# Reading a minibinder interface on a Fis family regulator

The target is a Fis family transcriptional regulator, or possibly one domain of it. Its binding site is mostly helical, with nonpolar side chains flanked by polar and charged ones.

Target sequence: MCGVGFAHDAFSTIDTMARTIPFARTAAAARARRNKTLLLPMPRTEADRICLQVHIALDAMRRGTGTASAAQTLCQAMILTGLLAEAGYGEATFEQMRNAEDVISAAFDRGQDSGVWSLDEQGFQQFAVIVSTYDRQLHRAPLAAVADASDRLERFRGGESFEQVARKRA

The starting minibinder, 67 residues long: MADKEDKKDKKDKKDKSEFEELLESMIKLWNKAYDAYIKAAEDDGVSYEEALAKANFPPPIIKEIIA

A model of the two together, with the target as the first chain:
Amino acid sequence: MCGVGFAHDAFSTIDTMARTIPFARTAAAARARRNKTLLLPMPRTEADRICLQVHIALDAMRRGTGTASAAQTLCQAMILTGLLAEAGYGEATFEQMRNAEDVISAAFDRGQDSGVWSLDEQGFQQFAVIVSTYDRQLHRAPLAAVADASDRLERFRGGESFEQVARKRA
Amino acid sequence: MADKEDKKDKKDKKDKSEFEELLESMIKLWNKAYDAYIKAAEDDGVSYEEALAKANFPPPIIKEIIA
Repeated sequence: MCGVGFAHDAFSTIDTMARTIPFARTAAAARARRNKTLLLPMPRTEADRICLQVHIALDAMRRGTGTASAAQTLCQAMILTGLLAEAGYGEATFEQMRNAEDVISAAFDRGQDSGVWSLDEQGFQQFAVIVSTYDRQLHRAPLAAVADASDRLERFRGGESFEQVARKRA
Repeated sequence: MADKEDKKDKKDKKDKSEFEELLESMIKLWNKAYDAYIKAAEDDGVSYEEALAKANFPPPIIKEIIA
């Protein structure tokens, strides 16, 4: 199944100058373009948008107005940072990553126990180091590396939980 | 999509480094956080499918960028 047939991935009409060129090369041209995109970093506007979401979550946790969703966003960013660092993109020391996990784990436990989803100033400072590293990774790593890290995380997202949910009636 | 290659699944001896153990610990935390999010949504009467769509784990935005 080559995720193609539905979308009007026939490159909708006339927008490519090569449309009058043999159609047999249209699929190859699309594949070549996708391959080139994967070698470059994601568009800067998209990296900026993702980073903004992480900063909003971090700020909410700092201000004491965080939620389980904000903590989840930070946890996801932390894991992707680690996967990208393992792949050789950006530098995050083991201790920085361990500190970040301790910070978010404690915040999560506190949020579940008391309803208060927050970081103190030291926790905020320690986690901000990870957010800065993630920002650089998203702006500089090839999109393929980010996609691979995301795919790995998706496989670990407790596929059992996803599959159980997907099979349950809603 | 069948990932095409084994490059993504290097399970051989990449071996159990401290870093890999830390990542596994983080992933367990992430799964707990996800479950807590869903539970909170259910307690608020939000449908499971609506809560799941808002969870965005992992973000589908990365897949859309590849378009």

Every structure and binding effect described here is predicted by computer, not measured. A script picks the mutations, and each variant is built on and compared with the incumbent, the best design so far.

## Helix 1 and the approach to helix 3

A33S leaves the modelled interface about as good as before. Serine rests against the target's Phe108 just as alanine does, so the added hydroxyl appears tolerated but unrewarded. The starting design remains the incumbent.

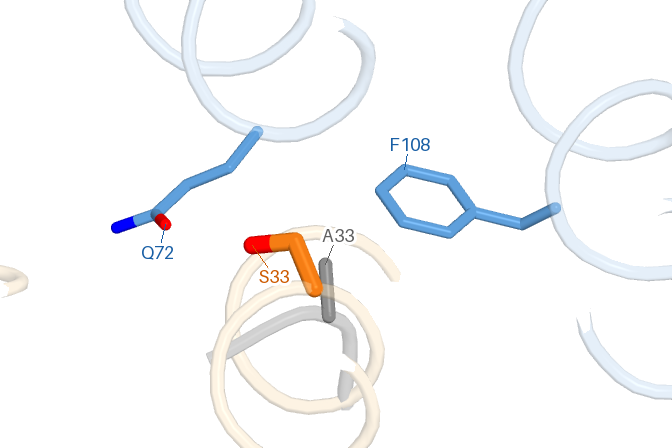
A33S near the target's Gln72 and Phe108, with the old side chain gray, the new one orange and target residues blue. Here and below, any dashes link polar atoms that lie close in one sampled model; a bond that most other predictions lack is treated as absent in the text.

Together, A33K, F57L and K63L underperform in silico. The variant cannot be placed reliably, so its contacts are unknown. It puts a long, charged side chain where alanine meets the target's Phe108, shrinks the residue touching target Gln72, and removes the lysine that pairs with target Glu154. Any of these could be responsible.

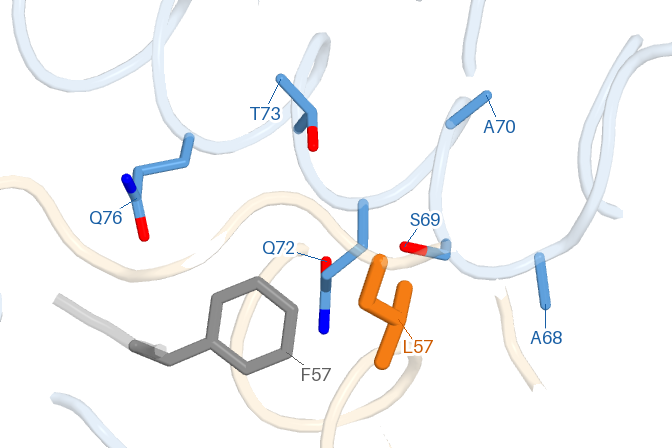
F57L, with the variant laid onto the earlier design's pose, near the target's Ser69, Gln72 and Gln76.

F19Y, M26A and W30Y are predicted to diminish binding, again with no dependable pose. In the incumbent, these binder positions cover a greasy stretch of the target that includes Met78, Ile79, Phe94 and Met97. Trimming methionine and adding hydroxyls plausibly weakens that packing.

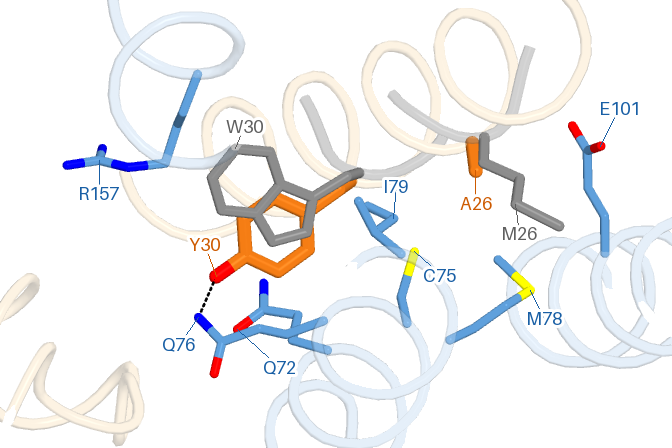
W30Y and M26A beside the target's Cys75, Met78, Ile79 and Arg157.

With K32R, E49D and P58A, the modelled interface holds level. Binder Arg32 gains a salt bridge to the target's Asp109, while Asp49 stays out of contact. Binder position 58 exchanges packing on target Glu154 for a backbone hydrogen bond to Gln76. Helix 1 loses some packing, which may cancel the gains, and the incumbent stays.

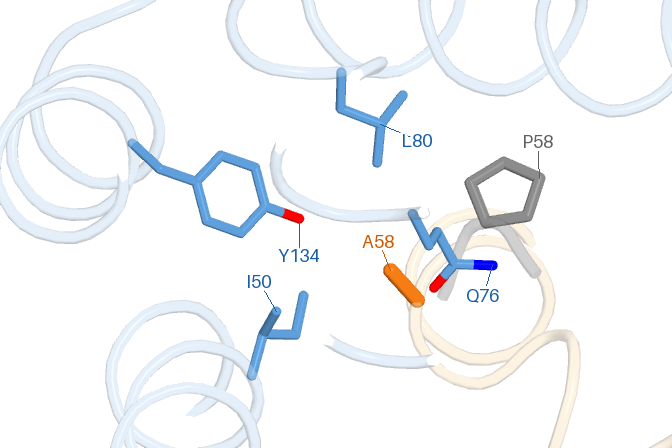
P58A near the target's Ile50, Gln76 and Leu80, with the old binder laid onto the new pose.

L22M makes no appreciable difference in silico. Methionine keeps leucine's contacts with the target's Phe94, Met97 and Arg98, though not Glu101. Either nonpolar side chain seems adequate, and leucine stays.

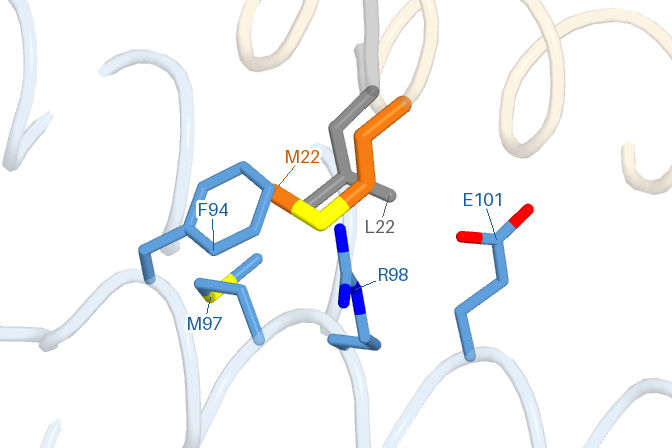
L22M among the target's Phe94, Met97, Arg98 and Glu101.

Pairing W30M with I62L also leaves predicted binding about unchanged. Methionine retains tryptophan's contacts with the target's Ile79, Leu153 and Arg157 but lets go of Cys75 and Gln76. Binder position 62 shifts from target Val146 and Ala147 to Ile50. Neither mutation is kept, but the large ring looks dispensable.

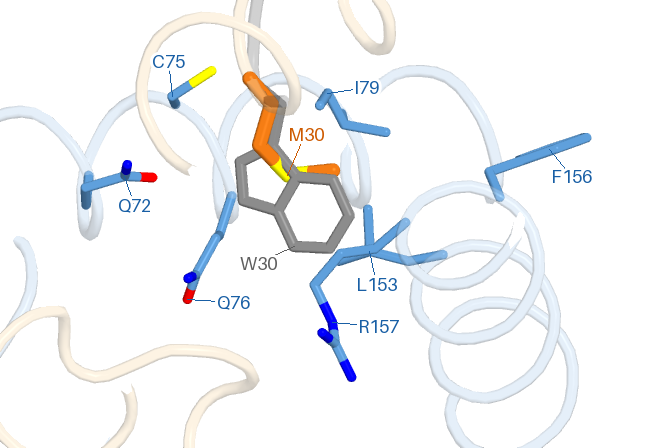
W30M near the target's Cys75, Ile79, Leu153 and Arg157.

The modelled interface deteriorates with L22I and L29V, and no trustworthy pose emerges. The original leucines lie against the target's Phe94 and Met97, and its Ile104 and Phe108, respectively. Both replacements branch near the backbone, which suits helices less well, and valine has less reach. The contribution of each is unresolved.

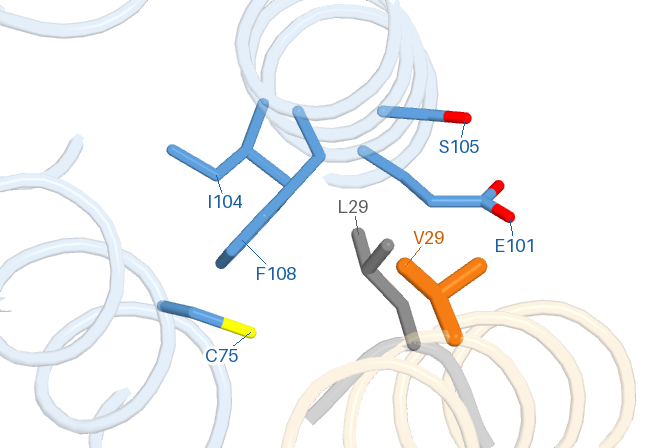
L29V beside the target's Cys75, Ile104 and Phe108.

## Helix 3 and the edges of the site

E20Q with P59Y outperforms the starting design in silico and becomes the incumbent. Where proline touches the target's Gln76, tyrosine lies across Ser150, Glu154 and Phe162 and hydrogen-bonds to Asp151. A ring with a polar tip suits such a mixed surface. Binder Gln20 only grazes target Glu86, but removing a negative charge there could also help, so the credit cannot be divided.

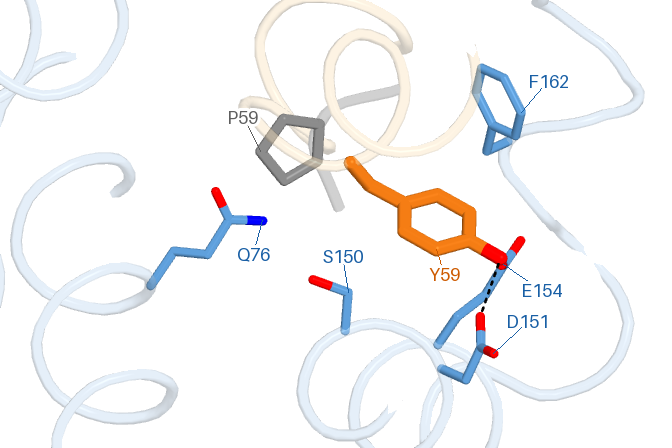
P59Y with the target's Gln76, Ser150, Asp151, Glu154 and Phe162.

E49W is predicted to diminish binding and is dropped. Neither side chain on helix 2 makes lasting contact with the target, and the binder's Ala36 actually gains contact with target Phe108. The contacts do not explain the loss.

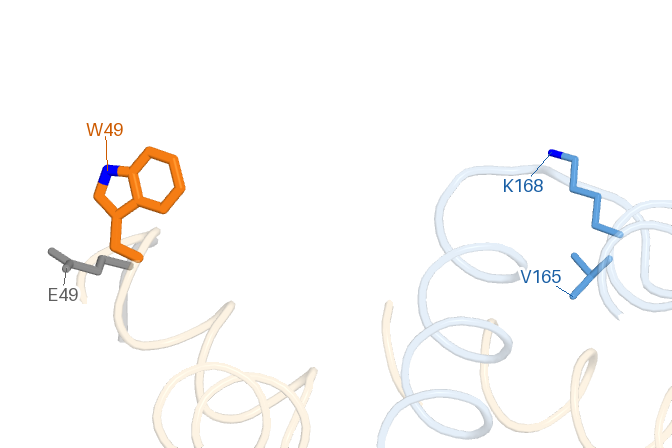
E49W with the target's Val165 and Lys168.

The modelled interface improves with E64H, which is carried forward. This position also has no persistent target contact before or after. Binder Ala36 gains target Phe108, but it does that with E49W too, so the cause remains unclear.

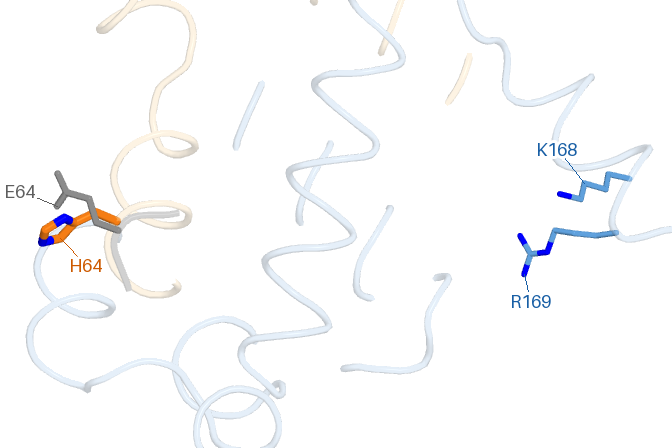
E64H with the target's Lys168 and Arg169.

## The middle of helix 1 and the neighbouring loop

A33V is predicted to boost binding and joins the incumbent. Alanine by now touches the target's Gln72 and Phe108; valine keeps both and adds Ala71, Cys75 and Trp117. Its extra methyl groups probably fill space that alanine and serine leave empty.

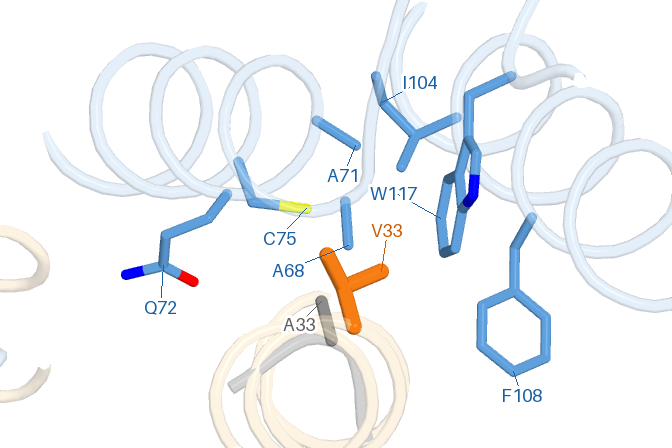
A33V among the target's Ala71, Gln72, Cys75, Phe108 and Trp117.

The combination of K16L, W30H and F57L outperforms the incumbent in silico and replaces it. Binder position 16 stays clear of the target. Histidine packs less widely than tryptophan but preserves the hydrogen bond to the target's Gln72. Leu57 in the binder's loop keeps target Ile50 and Gln53, and adds packing and a backbone hydrogen bond to Gln76. Next door, binder Asn56 bonds to the backbone of target Ser150.

The smaller side chains may let the loop settle closer, though no mutation is isolated. F57L also appears in an earlier underperforming trio, a reminder that a group's outcome need not apply to each member.

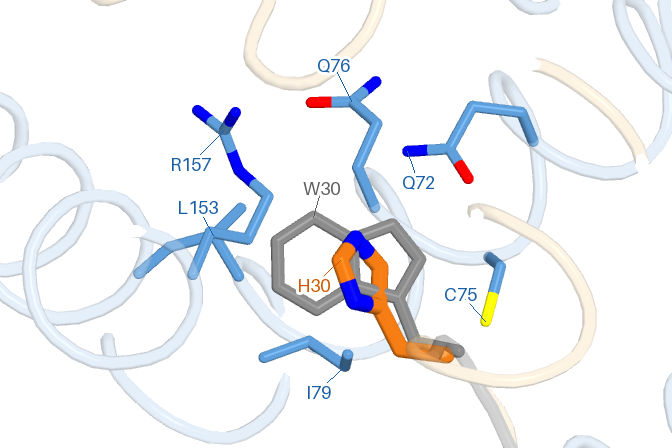
W30H near the target's Gln72, Cys75, Ile79 and Arg157.

I27V with Y34R underperforms in silico. Valine keeps isoleucine's contacts with the target's Ile79 and Phe156. Arginine gives up tyrosine's packing on target Gln72 and Arg157 and brings a positive charge close to the latter. Repulsion is a likely cause, although valine's smaller size may contribute.

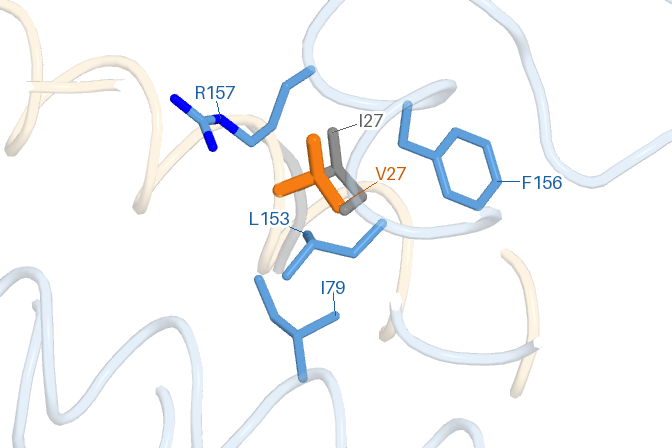
I27V beside the target's Ile79, Leu153, Phe156 and Arg157.

With H30K alone, the modelled interface deteriorates. Lysine packs broadly but loses histidine's hydrogen bond to the target's Gln72, and the binder's Asn56 loses its hold on target Ser150. Lysine also sits near target Arg157. Since uncharged methionine was tolerated here in an earlier background, charge is the leading suspect.

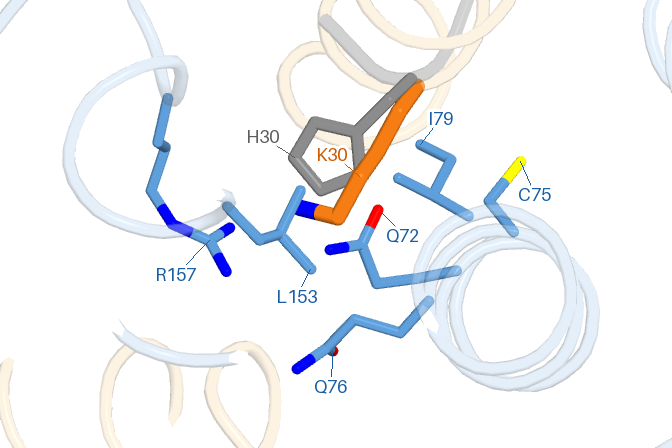
H30K among the target's Gln72, Ile79, Leu153 and Arg157.

## The ends of helices 2 and 3

A55Q is predicted to diminish binding. Glutamine hydrogen-bonds to the target's Ser69 and Thr73 and packs on Gln72, but alanine's backbone bond to Gln72 disappears. Binder Phe19 also loses target Phe94. The new bonds may not repay these losses, and alanine stays.

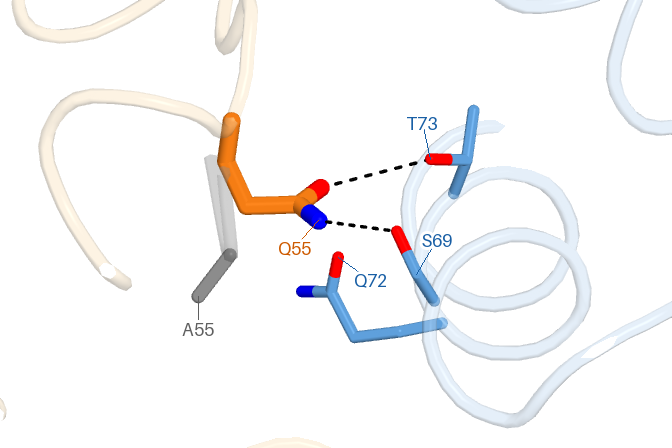
A55Q near the target's Ser69, Gln72 and Thr73, with the old binder laid onto the new pose.

I66L improves the modelled interface and is kept. Isoleucine touches only the target's Leu38, whereas leucine also reaches Leu143 and Arg34 and makes a backbone hydrogen bond to the arginine. Moving the branch farther from the backbone seems to fit this patch better, even though binder His30 loses its bond to target Gln72.

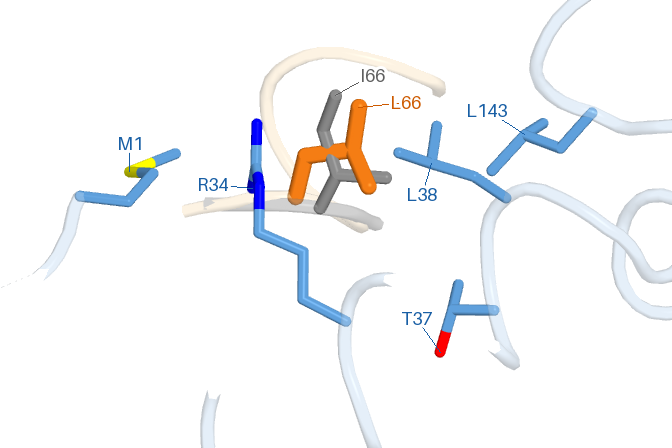
I66L beside the target's Arg34, Leu38 and Leu143.

## What this target wants from a binder

The best design carries K16L, E20Q, W30H, A33V, F57L, P59Y, E64H and I66L. It far outperforms the start in silico, and its interface is predicted with confidence.

Final sequence: MADKEDKKDKKDKKDLSEFQELLESMIKLHNKVYDAYIKAAEDDGVSYEEALAKANLPYPIIKHILA

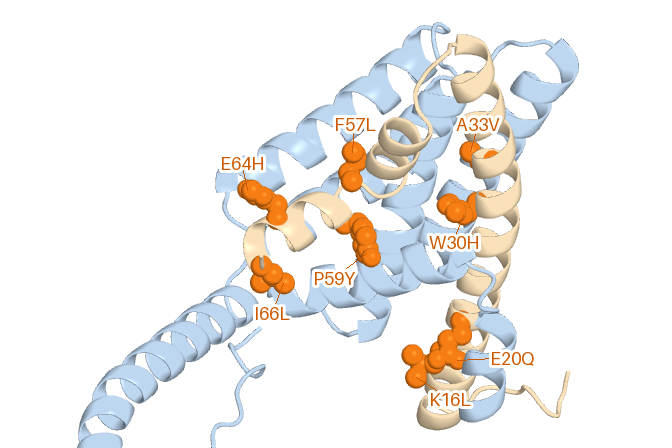
The final complex, with the target pale blue, the binder pale orange and side chains that differ from the start as orange spheres.

The predictions favor a nonpolar face on helix 1. The binder's Phe19, Leu22, Met26, Ile27 and Leu29 cover the target from Phe94 and Met97 across to Ile79 and Ile104. Binder position 33 does best with a compact nonpolar side chain, valine, against target Phe108. Position 30 accepts several uncharged side chains, with histidine in the best design.

Farther along the binder, the models favor alanine at 55 and leucine at 57, whose backbones bond to the target's Gln72 and Gln76. They also favor tyrosine at 59 beside target Asp151 and Glu154, though it and Leu57 are tested only alongside other mutations. Binder Ile62 and Leu66 supply nonpolar packing around target Leu143.

The predictions argue against positive charge near the target's Arg157, against glutamine at binder position 55 and, for unclear reasons, against tryptophan at 49. Less firmly, they discourage trimming helix 1's nonpolar face at binder positions 26 and 29.